# Mutating a minibinder against a MarR family regulator from Leifsonia xyli

The surface this binder covered was mostly helical and had two characters: a patch of alanines, aromatic rings and valine, and beside it a polar stretch rich in glutamate and serine. It belongs to a MarR family transcriptional regulator from Leifsonia xyli subsp. xyli, and the binder was a helical miniprotein of 69 residues. All structures and outcomes here are computed predictions, with no experimental test behind them.

Target sequence: MAEKLSPEDVSAWRGFLRWSETVVAAVAADLASRSSMSVSDFEVAARLAEADGLPQGELASSLEWSASRLSHQLKRMEQRQLIMREATGHGRALTVTLTPVGRSEFVAAAHVHAESVRAHFLDRLEDADRAVIRRGAAAGSAEATPNAGPVEGV

Starting binder: MDDDFLRGYNLIFQDRAFRAWKRQHERSKDRDNPEARRLLRLIEKALDRGDADAVREYMRQYRRLVFGR

Folding the sequences together gives this model.
């Protein structure tokens, strides 16, 4: 039988879950209140800024969103002139590109995001704490699960 | 990658995109393609050392190999 988690083990695990959820929510709230971008806007724009435009299907895959969720989000962003969509010549494939306005708003939102991450997360850490987090992230990276659902936020 | 602020920040977005690609790769026709697997390892190592320029370059090579772009 697997060994039972101690009360200290349970406290640490619950603490990790609660704090991560609290930080993610706080960053999302700061983004919404101090920038022109929602979290969903920001996630889409971030992918487009890196790849200099993406087919809509590839964008959905990168976000791990359903096609319908992405289509709805892109419609809202297009109405605000943050992205453009162009047919690519094969079937119904569309290429999504971040407009200059979308890029400018993304950069501004990225500054807000960075300040929020610092205020709600990084400033609470000592160097040793950051090292623990980096080690944990590296170990998880080496053992990524193929069937795990996407993690949203941050 | 386009200015100094985003250069240090790109690693966050690159890491998230890479992990999605890694999961997608395990379900793709290119799963066992040794060049594609090599590129994924190179991306991961570049992320671990914080080299956003190398990540961008290897991701471009992976996209060209796997997606023809």
């Amino acid at each position: 039988m697997a060994e039972k988690l101690s009360p200290e083990d349970v406290s640490a695990w619950r603490g990790f879950l609660r704090w991560s959820e609290t930080v993610v929510a706080a960053v999302a709230a700061d983004l919404a209140s101090r920038s022109s971008m929602s979290v969903s806007d920001f996630e889409v724009a971030a992918r487009l800024a890196e790849a200099d435009g993406l087919p809509q299907g590839e964008l959905a895959s990168s976000l791990e969103w359903s096609a319908s969720r992405l289509s709805h989000q892109l419609k809202r962003m297009e109405q605000r002139q943050l992205i453009m969509r162009e047919a690519t010549g094969h079937g119904r494939a569309l290429t999504v590109t971040l407009t200059p306005v979308g890029r400018s708003e993304f950069v501004a939102a990225a500054h807000v995001h960075a300040e929020s991450v610092r205020a709600h997360f990084l400033d609470r850490l000592e160097d040793a704490d950051r090292a623990v987090i980096r080690r944990g992230a590296a170990a998880g990276s080496a053992e990524a699960t193929p069937n795990a659902g996407p993690v949203e936020g941050v | 990658m386009d200015d100094d602020f985003l250069r240090g920040y790109n690693l966050i977005f690159q890491d998230r995109a890479f992990r999605a690609w890694k999961r997608q790769h395990e379900r793709s026709k290119d799963r066992d393609n040794p060049e594609a697997r090599r590129l994924l390892r190179l991306i991961e190592k570049a992320l671990d050392r914080g080299d956003a320029d190398a990540v961008r370059e290897y991701m471009r090579q992976y996209r060209r190999l796997v997606f023809g772009r």

At the start, the binder's Phe5 and Leu6 (helix 1) and Tyr9 and Phe13 (helix 2) covered the nonpolar patch, including target Phe42, Ala46, Phe106, Val107, Ala110 and Ala114. Binder Arg16, Arg23, Arg63 and Arg69 formed salt bridges with target glutamates. Each step was made on the best design so far and compared with it. All mutations were in the binder.

## Step 1: Gln14Met

Gln14Met was predicted to be neutral. Gln14, in helix 2, had both rested against target Glu50 and hydrogen-bonded to it, whereas methionine kept only the packing. The binder also shifted, and its Phe13 lost touch with target Phe106. That hydrogen bond looked dispensable here, but with nothing gained, Gln14 stayed.

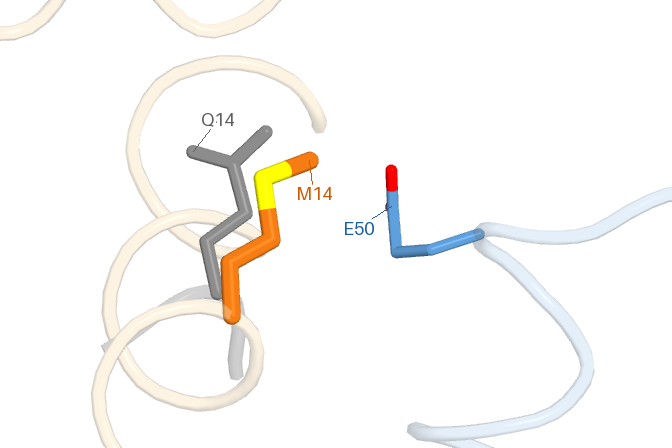
Gln14Met beside target Glu50, with the old side chain gray, the new one orange and target residues blue, as in all the close-ups. Only one of the repeated predictions is pictured each time, with dashes for its possible hydrogen bonds; the text goes by what most predictions agree on, which may be fewer bonds.

## Step 2: Glu44Met

The prediction for Glu44Met was deleterious, and it was dropped. Glu44, in helix 3, had only grazed target Ser141, yet with methionine the binder could not be placed reliably. So faint a contact does not explain the loss.

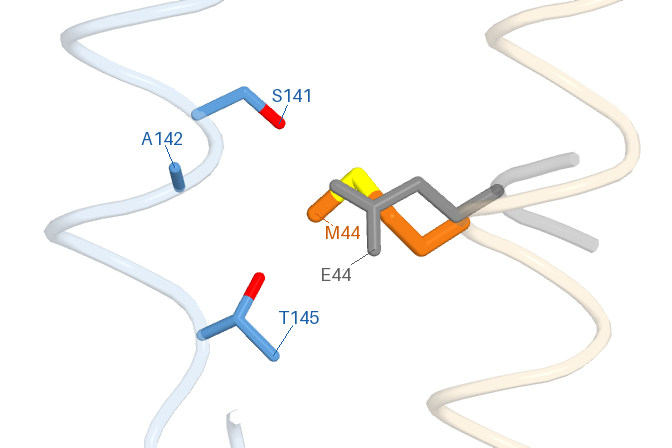
Glu44Met with target Ser141, Ala142 and Thr145.

## Step 3: Tyr9Leu/Arg16Gly/Glu44Ala/Phe67Tyr

Together, these mutations were predicted to be strongly deleterious and were discarded. No dependable binding arrangement emerged. Tyr9 had lain across target Ala110, His113 and Ala114, hydrogen-bonding to His113 and the Ala114 backbone, which leucine's side chain cannot do. Glycine removed the Arg16 salt bridge to target Glu43 and tends to weaken helices. With Glu44 and Phe67 changed too, the blame could not be assigned.

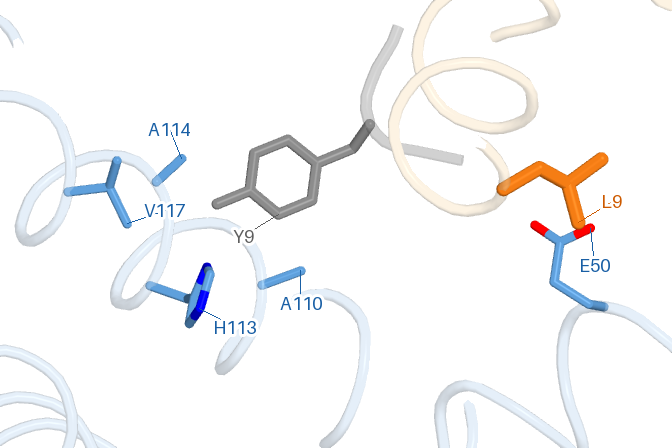
Tyr9Leu laid onto the earlier design's pose, near target Ala110, His113 and Ala114.

## Step 4: Met1Ser/Phe5Asp/Tyr9Thr/Gln14Met

This combination was also predicted to be strongly deleterious, and the starting design remained. The complex became too uncertain to read. Met1 had no lasting contact, and Gln14Met alone had been neutral. Suspicion therefore fell on the joint loss of the Phe5 and Tyr9 rings, which had covered target Ala110 and Ala114.

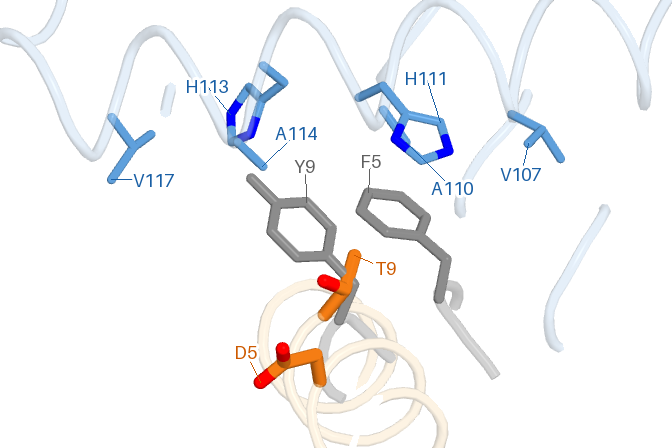
Tyr9Thr and Phe5Asp laid onto the earlier design's pose, near target Ala110, His111, His113 and Ala114.

## Step 5: Phe5Tyr/Tyr9Trp/Phe67Lys/Arg69Asn

A strongly deleterious prediction ruled out this set. Again the binder had no trustworthy placement. Positions 5 and 9 stayed aromatic but grew, possibly crowding the patch around target Ala110. At the other end, the mutations removed the Phe67 ring from target Glu58 and the Arg69 salt bridge to that same residue. Either region could have been responsible.

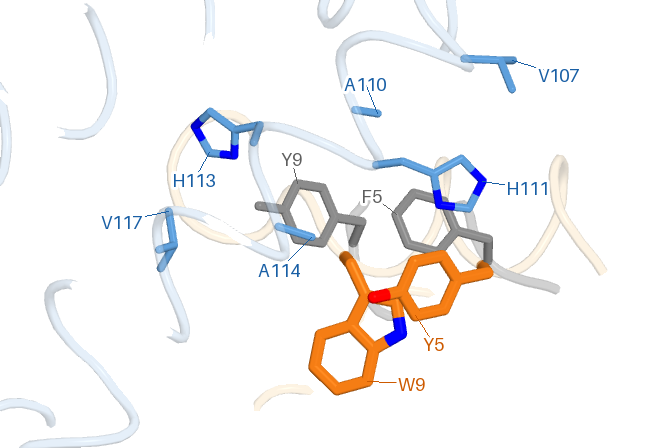
Tyr9Trp and Phe5Tyr near target Ala110, His111, His113 and Ala114.

## Step 6: Phe5Asp/Arg19Gln

The pair was predicted to be neutral and was not adopted. Phe5 had packed against target Ala110, His111 and Ala114, while aspartate merely brushed His111. Arg19, in helix 2, had no consistent partner, and glutamine just reached target Ser141. The binder settled into a different position, which may have offset the missing ring.

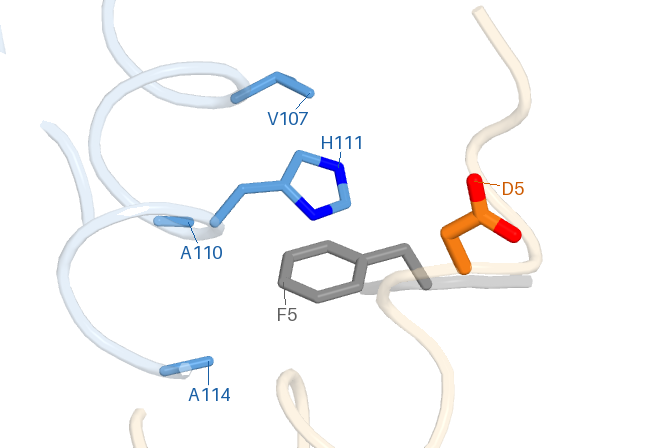
Phe5Asp with target Val107, Ala110, His111 and Ala114.

## Step 7: Trp21Tyr

Trp21Tyr was predicted to be strongly beneficial and became the best design so far. The tryptophan, in helix 2, had made only glancing contact with target Glu58, whereas tyrosine sat against target Ser62. The smaller ring, with its polar hydroxyl, probably fitted this polar stretch more comfortably. The gain came even though binder Phe13 lost its contact with target Phe106.

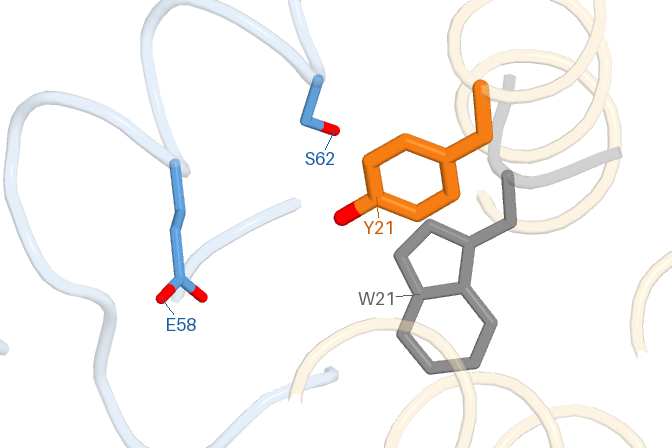
Trp21Tyr with target Glu58 and Ser62.

## Step 8: Phe5Met

On the Tyr21 design, Phe5Met was predicted to be deleterious, so Phe5 was retained. Methionine still touched target His111 but no longer covered Ala110 or Ala114. In this background, a flat ring seemed to cover the alanines better than a flexible chain. Contacts gained elsewhere, from binder Phe13 to target Glu43 and binder Arg63 to target Glu58, did not compensate.

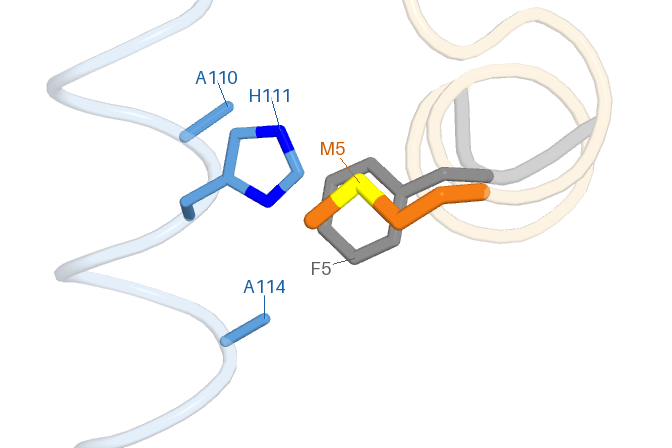
Phe5Met with target Ala110, His111 and Ala114.

## Step 9: Tyr9Gln/Phe13Tyr/Glu44Gln/Met59Leu

These mutations were predicted to be beneficial, and all were carried forward. Gln9 gave up tyrosine's broad packing and its hydrogen bond to target His113, bonding instead to the backbone of target Ala110. Tyr13 kept phenylalanine's contacts with target Phe42 and Ala46 and also reached Phe106. Gln44 skimmed target Ser141, and position 59, in helix 4, stayed out of the interface. No single mutation could be credited, but a ring at position 9 was evidently not essential.

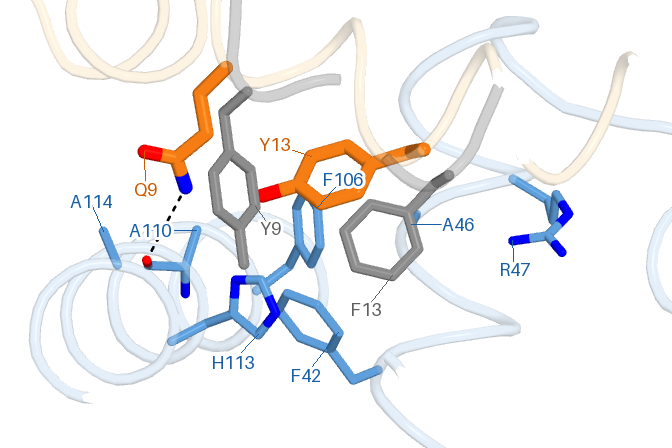
Phe13Tyr and Tyr9Gln with target Phe42, Ala46, Phe106, Ala110 and His113.

## Step 10: Phe5Asp

Made alone, Phe5Asp was predicted to be strongly deleterious and was rejected. Aspartate traded the packing on target Ala110 and His111 for contact with Ala114 and a salt bridge to target Arg118. The binder moved, forming some new contacts, but its Leu6 left target Phe106 and its Asn10 left target Glu50.

The same mutation had been tolerated in step 6, when Tyr9 was present and Arg19Gln came with it. Perhaps Phe5 mattered more once the neighboring ring was gone, which would also fit step 4.

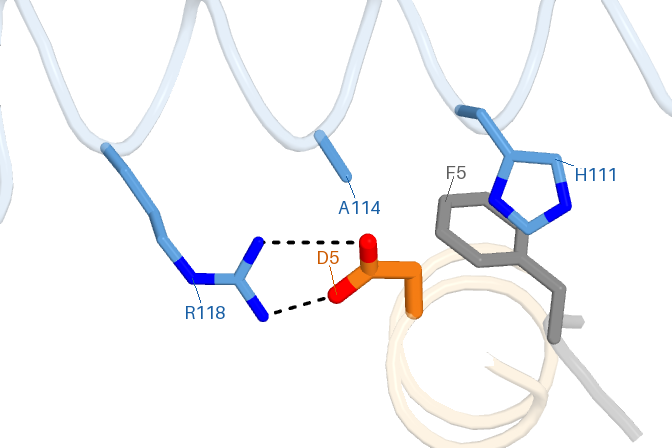
Phe5Asp, with the old binder laid onto the new pose, near target His111, Ala114 and Arg118.

## Step 11: Arg37Gln

A neutral effect was predicted for Arg37Gln, and Arg37 stayed. Neither side chain at this helix 3 position made lasting contact with the target, consistent with the charge mattering little there.

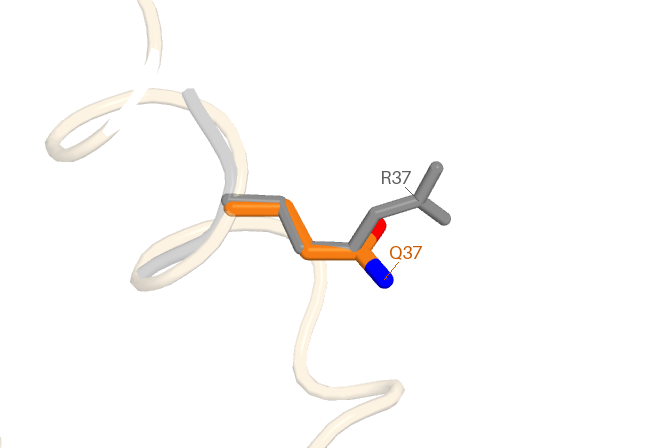
Arg37Gln, with no target residue close enough to be drawn.

## Step 12: Asn10His/Arg69Ser

This pair, too, was predicted to be neutral and was left behind. His10 lost asparagine's hydrogen bond to target Glu50 but packed against Ala49 and Glu50. At the C-terminus, Ser69 replaced arginine's packing and salt bridge with a hydrogen bond to target Glu58. Elsewhere, binder Leu6 and Tyr13 left target Phe106, while Tyr13 gained a hydrogen bond to target His113. Gains and losses apparently balanced.

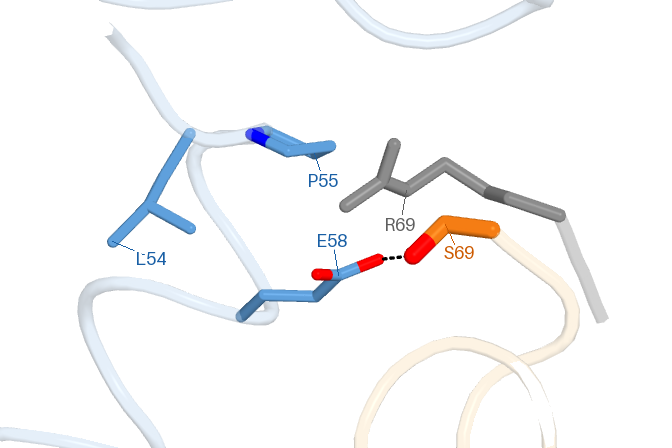
Arg69Ser with target Leu54, Pro55 and Glu58.

## Step 13: Tyr21Lys

Tyr21Lys was predicted to be strongly deleterious, so tyrosine remained. Tyr21 had rested on target Ser62, and with lysine no credible complex was found. A positive charge might seem suited to the nearby target Glu58, but the position appeared to need a ring, preferably one smaller than tryptophan's.

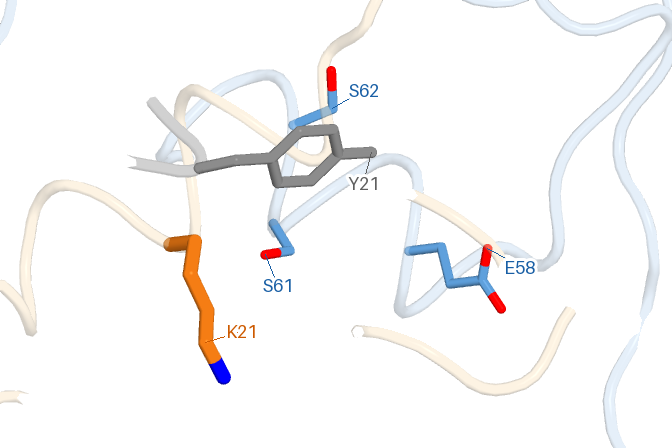
Tyr21Lys laid onto the earlier design's pose, near target Glu58, Ser61 and Ser62.

## Step 14: Arg16Leu/Ala17Ser/Arg23Met/Arg63Val

The outcome predicted for this set was strongly deleterious, and it was abandoned. The binder's position became uncertain. Arg16 and Arg23 had paired with target Glu43 and Glu64, Arg63 had packed on target Leu54, and Ala17 had lightly touched target Arg47 and Ser62. Stripping so much positive charge from a face that meets glutamates was a plausible cause, though no mutation was isolated.

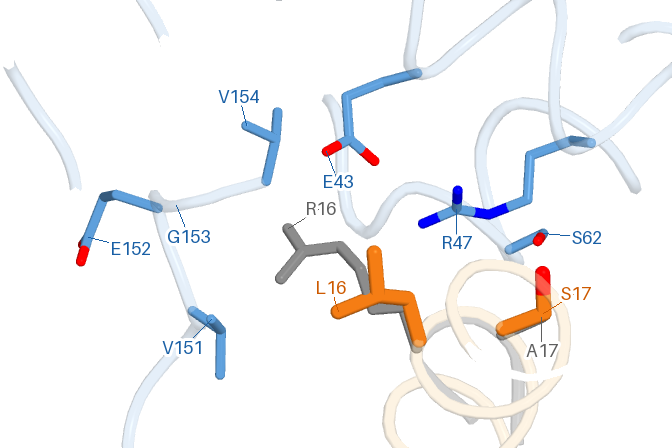
Arg16Leu and Ala17Ser laid onto the earlier design's pose, near target Glu43, Arg47 and Ser62.

## Step 15: Phe5Asp/Tyr13Asn/Gln14Met/Arg16Lys

This variant was predicted to be strongly deleterious and went no further. It gave no reliable model of the complex. Phe5Asp alone had already been costly on this design, and asparagine also removed the Tyr13 ring from target Phe42, Ala46 and Phe106. Little could be learned about methionine at 14, or whether lysine could replace Arg16 opposite target Glu43.

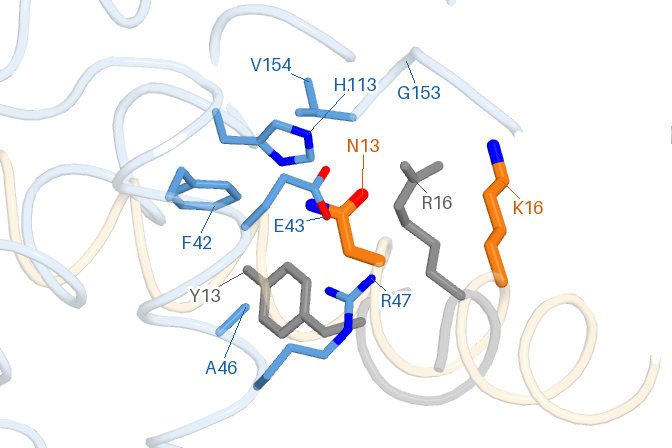
Arg16Lys and Tyr13Asn laid onto the earlier design's pose, near target Phe42, Glu43, Ala46 and Arg47.

## Step 16: Leu6Tyr/Asn10Leu

These two were predicted to be strongly deleterious, and neither was kept. Tyr6 hydrogen-bonded to target Arg103 but gave up leucine's packing on Phe106 and Val107. Leu10 touched target Glu50 but could not hydrogen-bond to it as asparagine had. Glu50 also lost its polar links to binder Gln14 and Arg56, while gaining a salt bridge from binder Arg63. Poorer nonpolar packing and a greasy side chain beside a carboxylate may both have contributed.

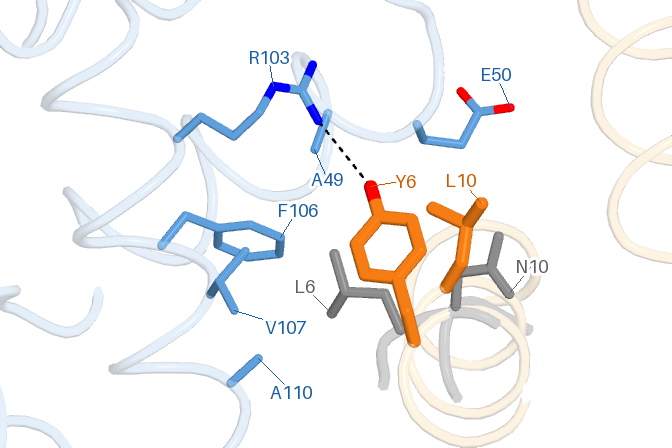
Leu6Tyr and Asn10Leu with target Glu50, Arg103, Phe106 and Val107.

## Step 17: Arg19Ser/Phe67Val

The prediction was strongly deleterious for this pair, which was set aside. Position 19 had no stable contact before or after. Phe67, in helix 4, had spanned target Glu58 and Ser61, but valine reached only Glu58, and binder Arg69 lost its packing and salt bridge there. This pointed toward the lost ring, although Arg19Ser could not be excluded.

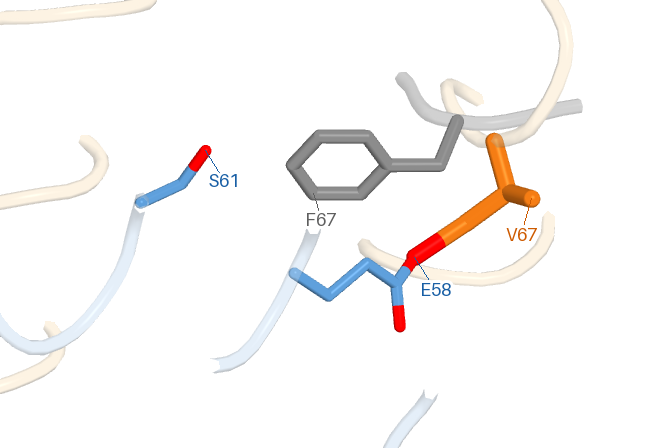
Phe67Val with target Glu58 and Ser61.

## Step 18: Met1Ser/Ala17Thr

Met1Ser/Ala17Thr was predicted to be beneficial and was kept. Ala17, in helix 2, had scarcely reached target Arg47 and Ser62, whereas threonine hydrogen-bonded to Arg47. A small hydroxyl-bearing side chain suits an arginine because it accepts a hydrogen bond without adding positive charge. Position 1 stayed clear of the target, making Thr17 the likelier contributor, though it was never tried alone.

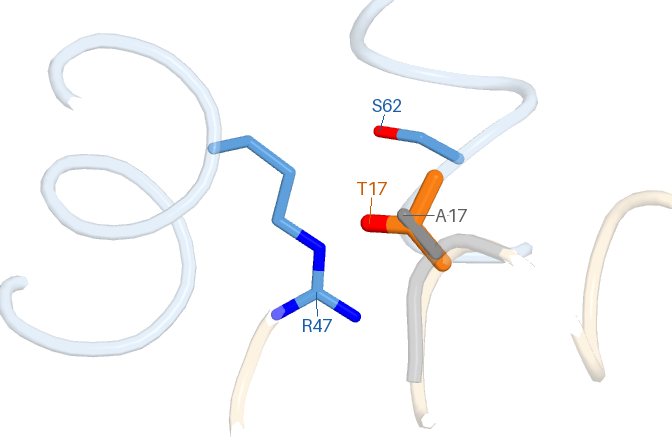
Ala17Thr with target Arg47 and Ser62.

## The resulting design

The best design overall came from step 18 and carried Met1Ser/Tyr9Gln/Phe13Tyr/Ala17Thr/Trp21Tyr/Glu44Gln/Met59Leu. It was predicted to be a large improvement on the start, with a confidently modelled interface.

Final binder: SDDDFLRGQNLIYQDRTFRAYKRQHERSKDRDNPEARRLLRLIQKALDRGDADAVREYLRQYRRLVFGR

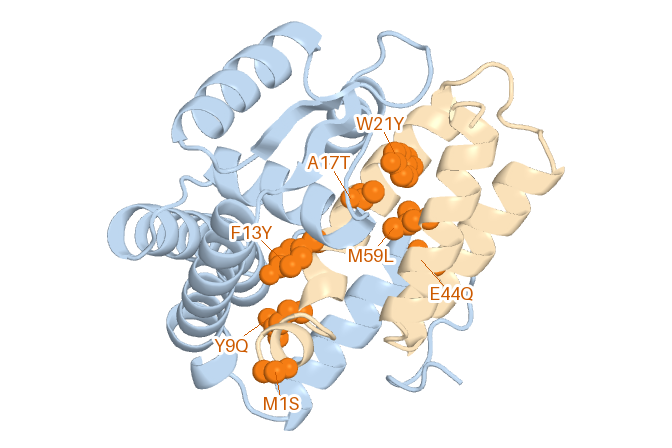
The whole final complex, with the target pale blue, the binder pale orange and the side chains that differ from the start shown as orange spheres.

## What this target wanted from a binder

On the nonpolar patch, the predictions favored phenylalanine at binder position 5, against target Ala110 and His111, particularly once position 9 was glutamine. The favored designs also had leucine at 6, on target Phe106 and Val107, and an aromatic ring at 13, over target Phe42, Ala46 and Phe106.

On the polar stretch, the clearest predicted preference was tyrosine at binder position 21, against target Ser62. Evidence from combined mutations supported Phe67 across target Glu58 and Ser61, Thr17 facing target Arg47, a polar side chain at 10 beside target Glu50, and Arg16 and Arg23 opposite target Glu43 and Glu64. Binder positions 14, 37 and 69 tolerated some change without gain.

The predictions argued against lysine or tryptophan at 21, methionine at 5 or 44, losing the rings at 5 and 9 together, and removing several interface arginines at once. New salt bridges or hydrogen bonds did not rescue the variants that gave up the packing of Phe5 or Leu6 to make them.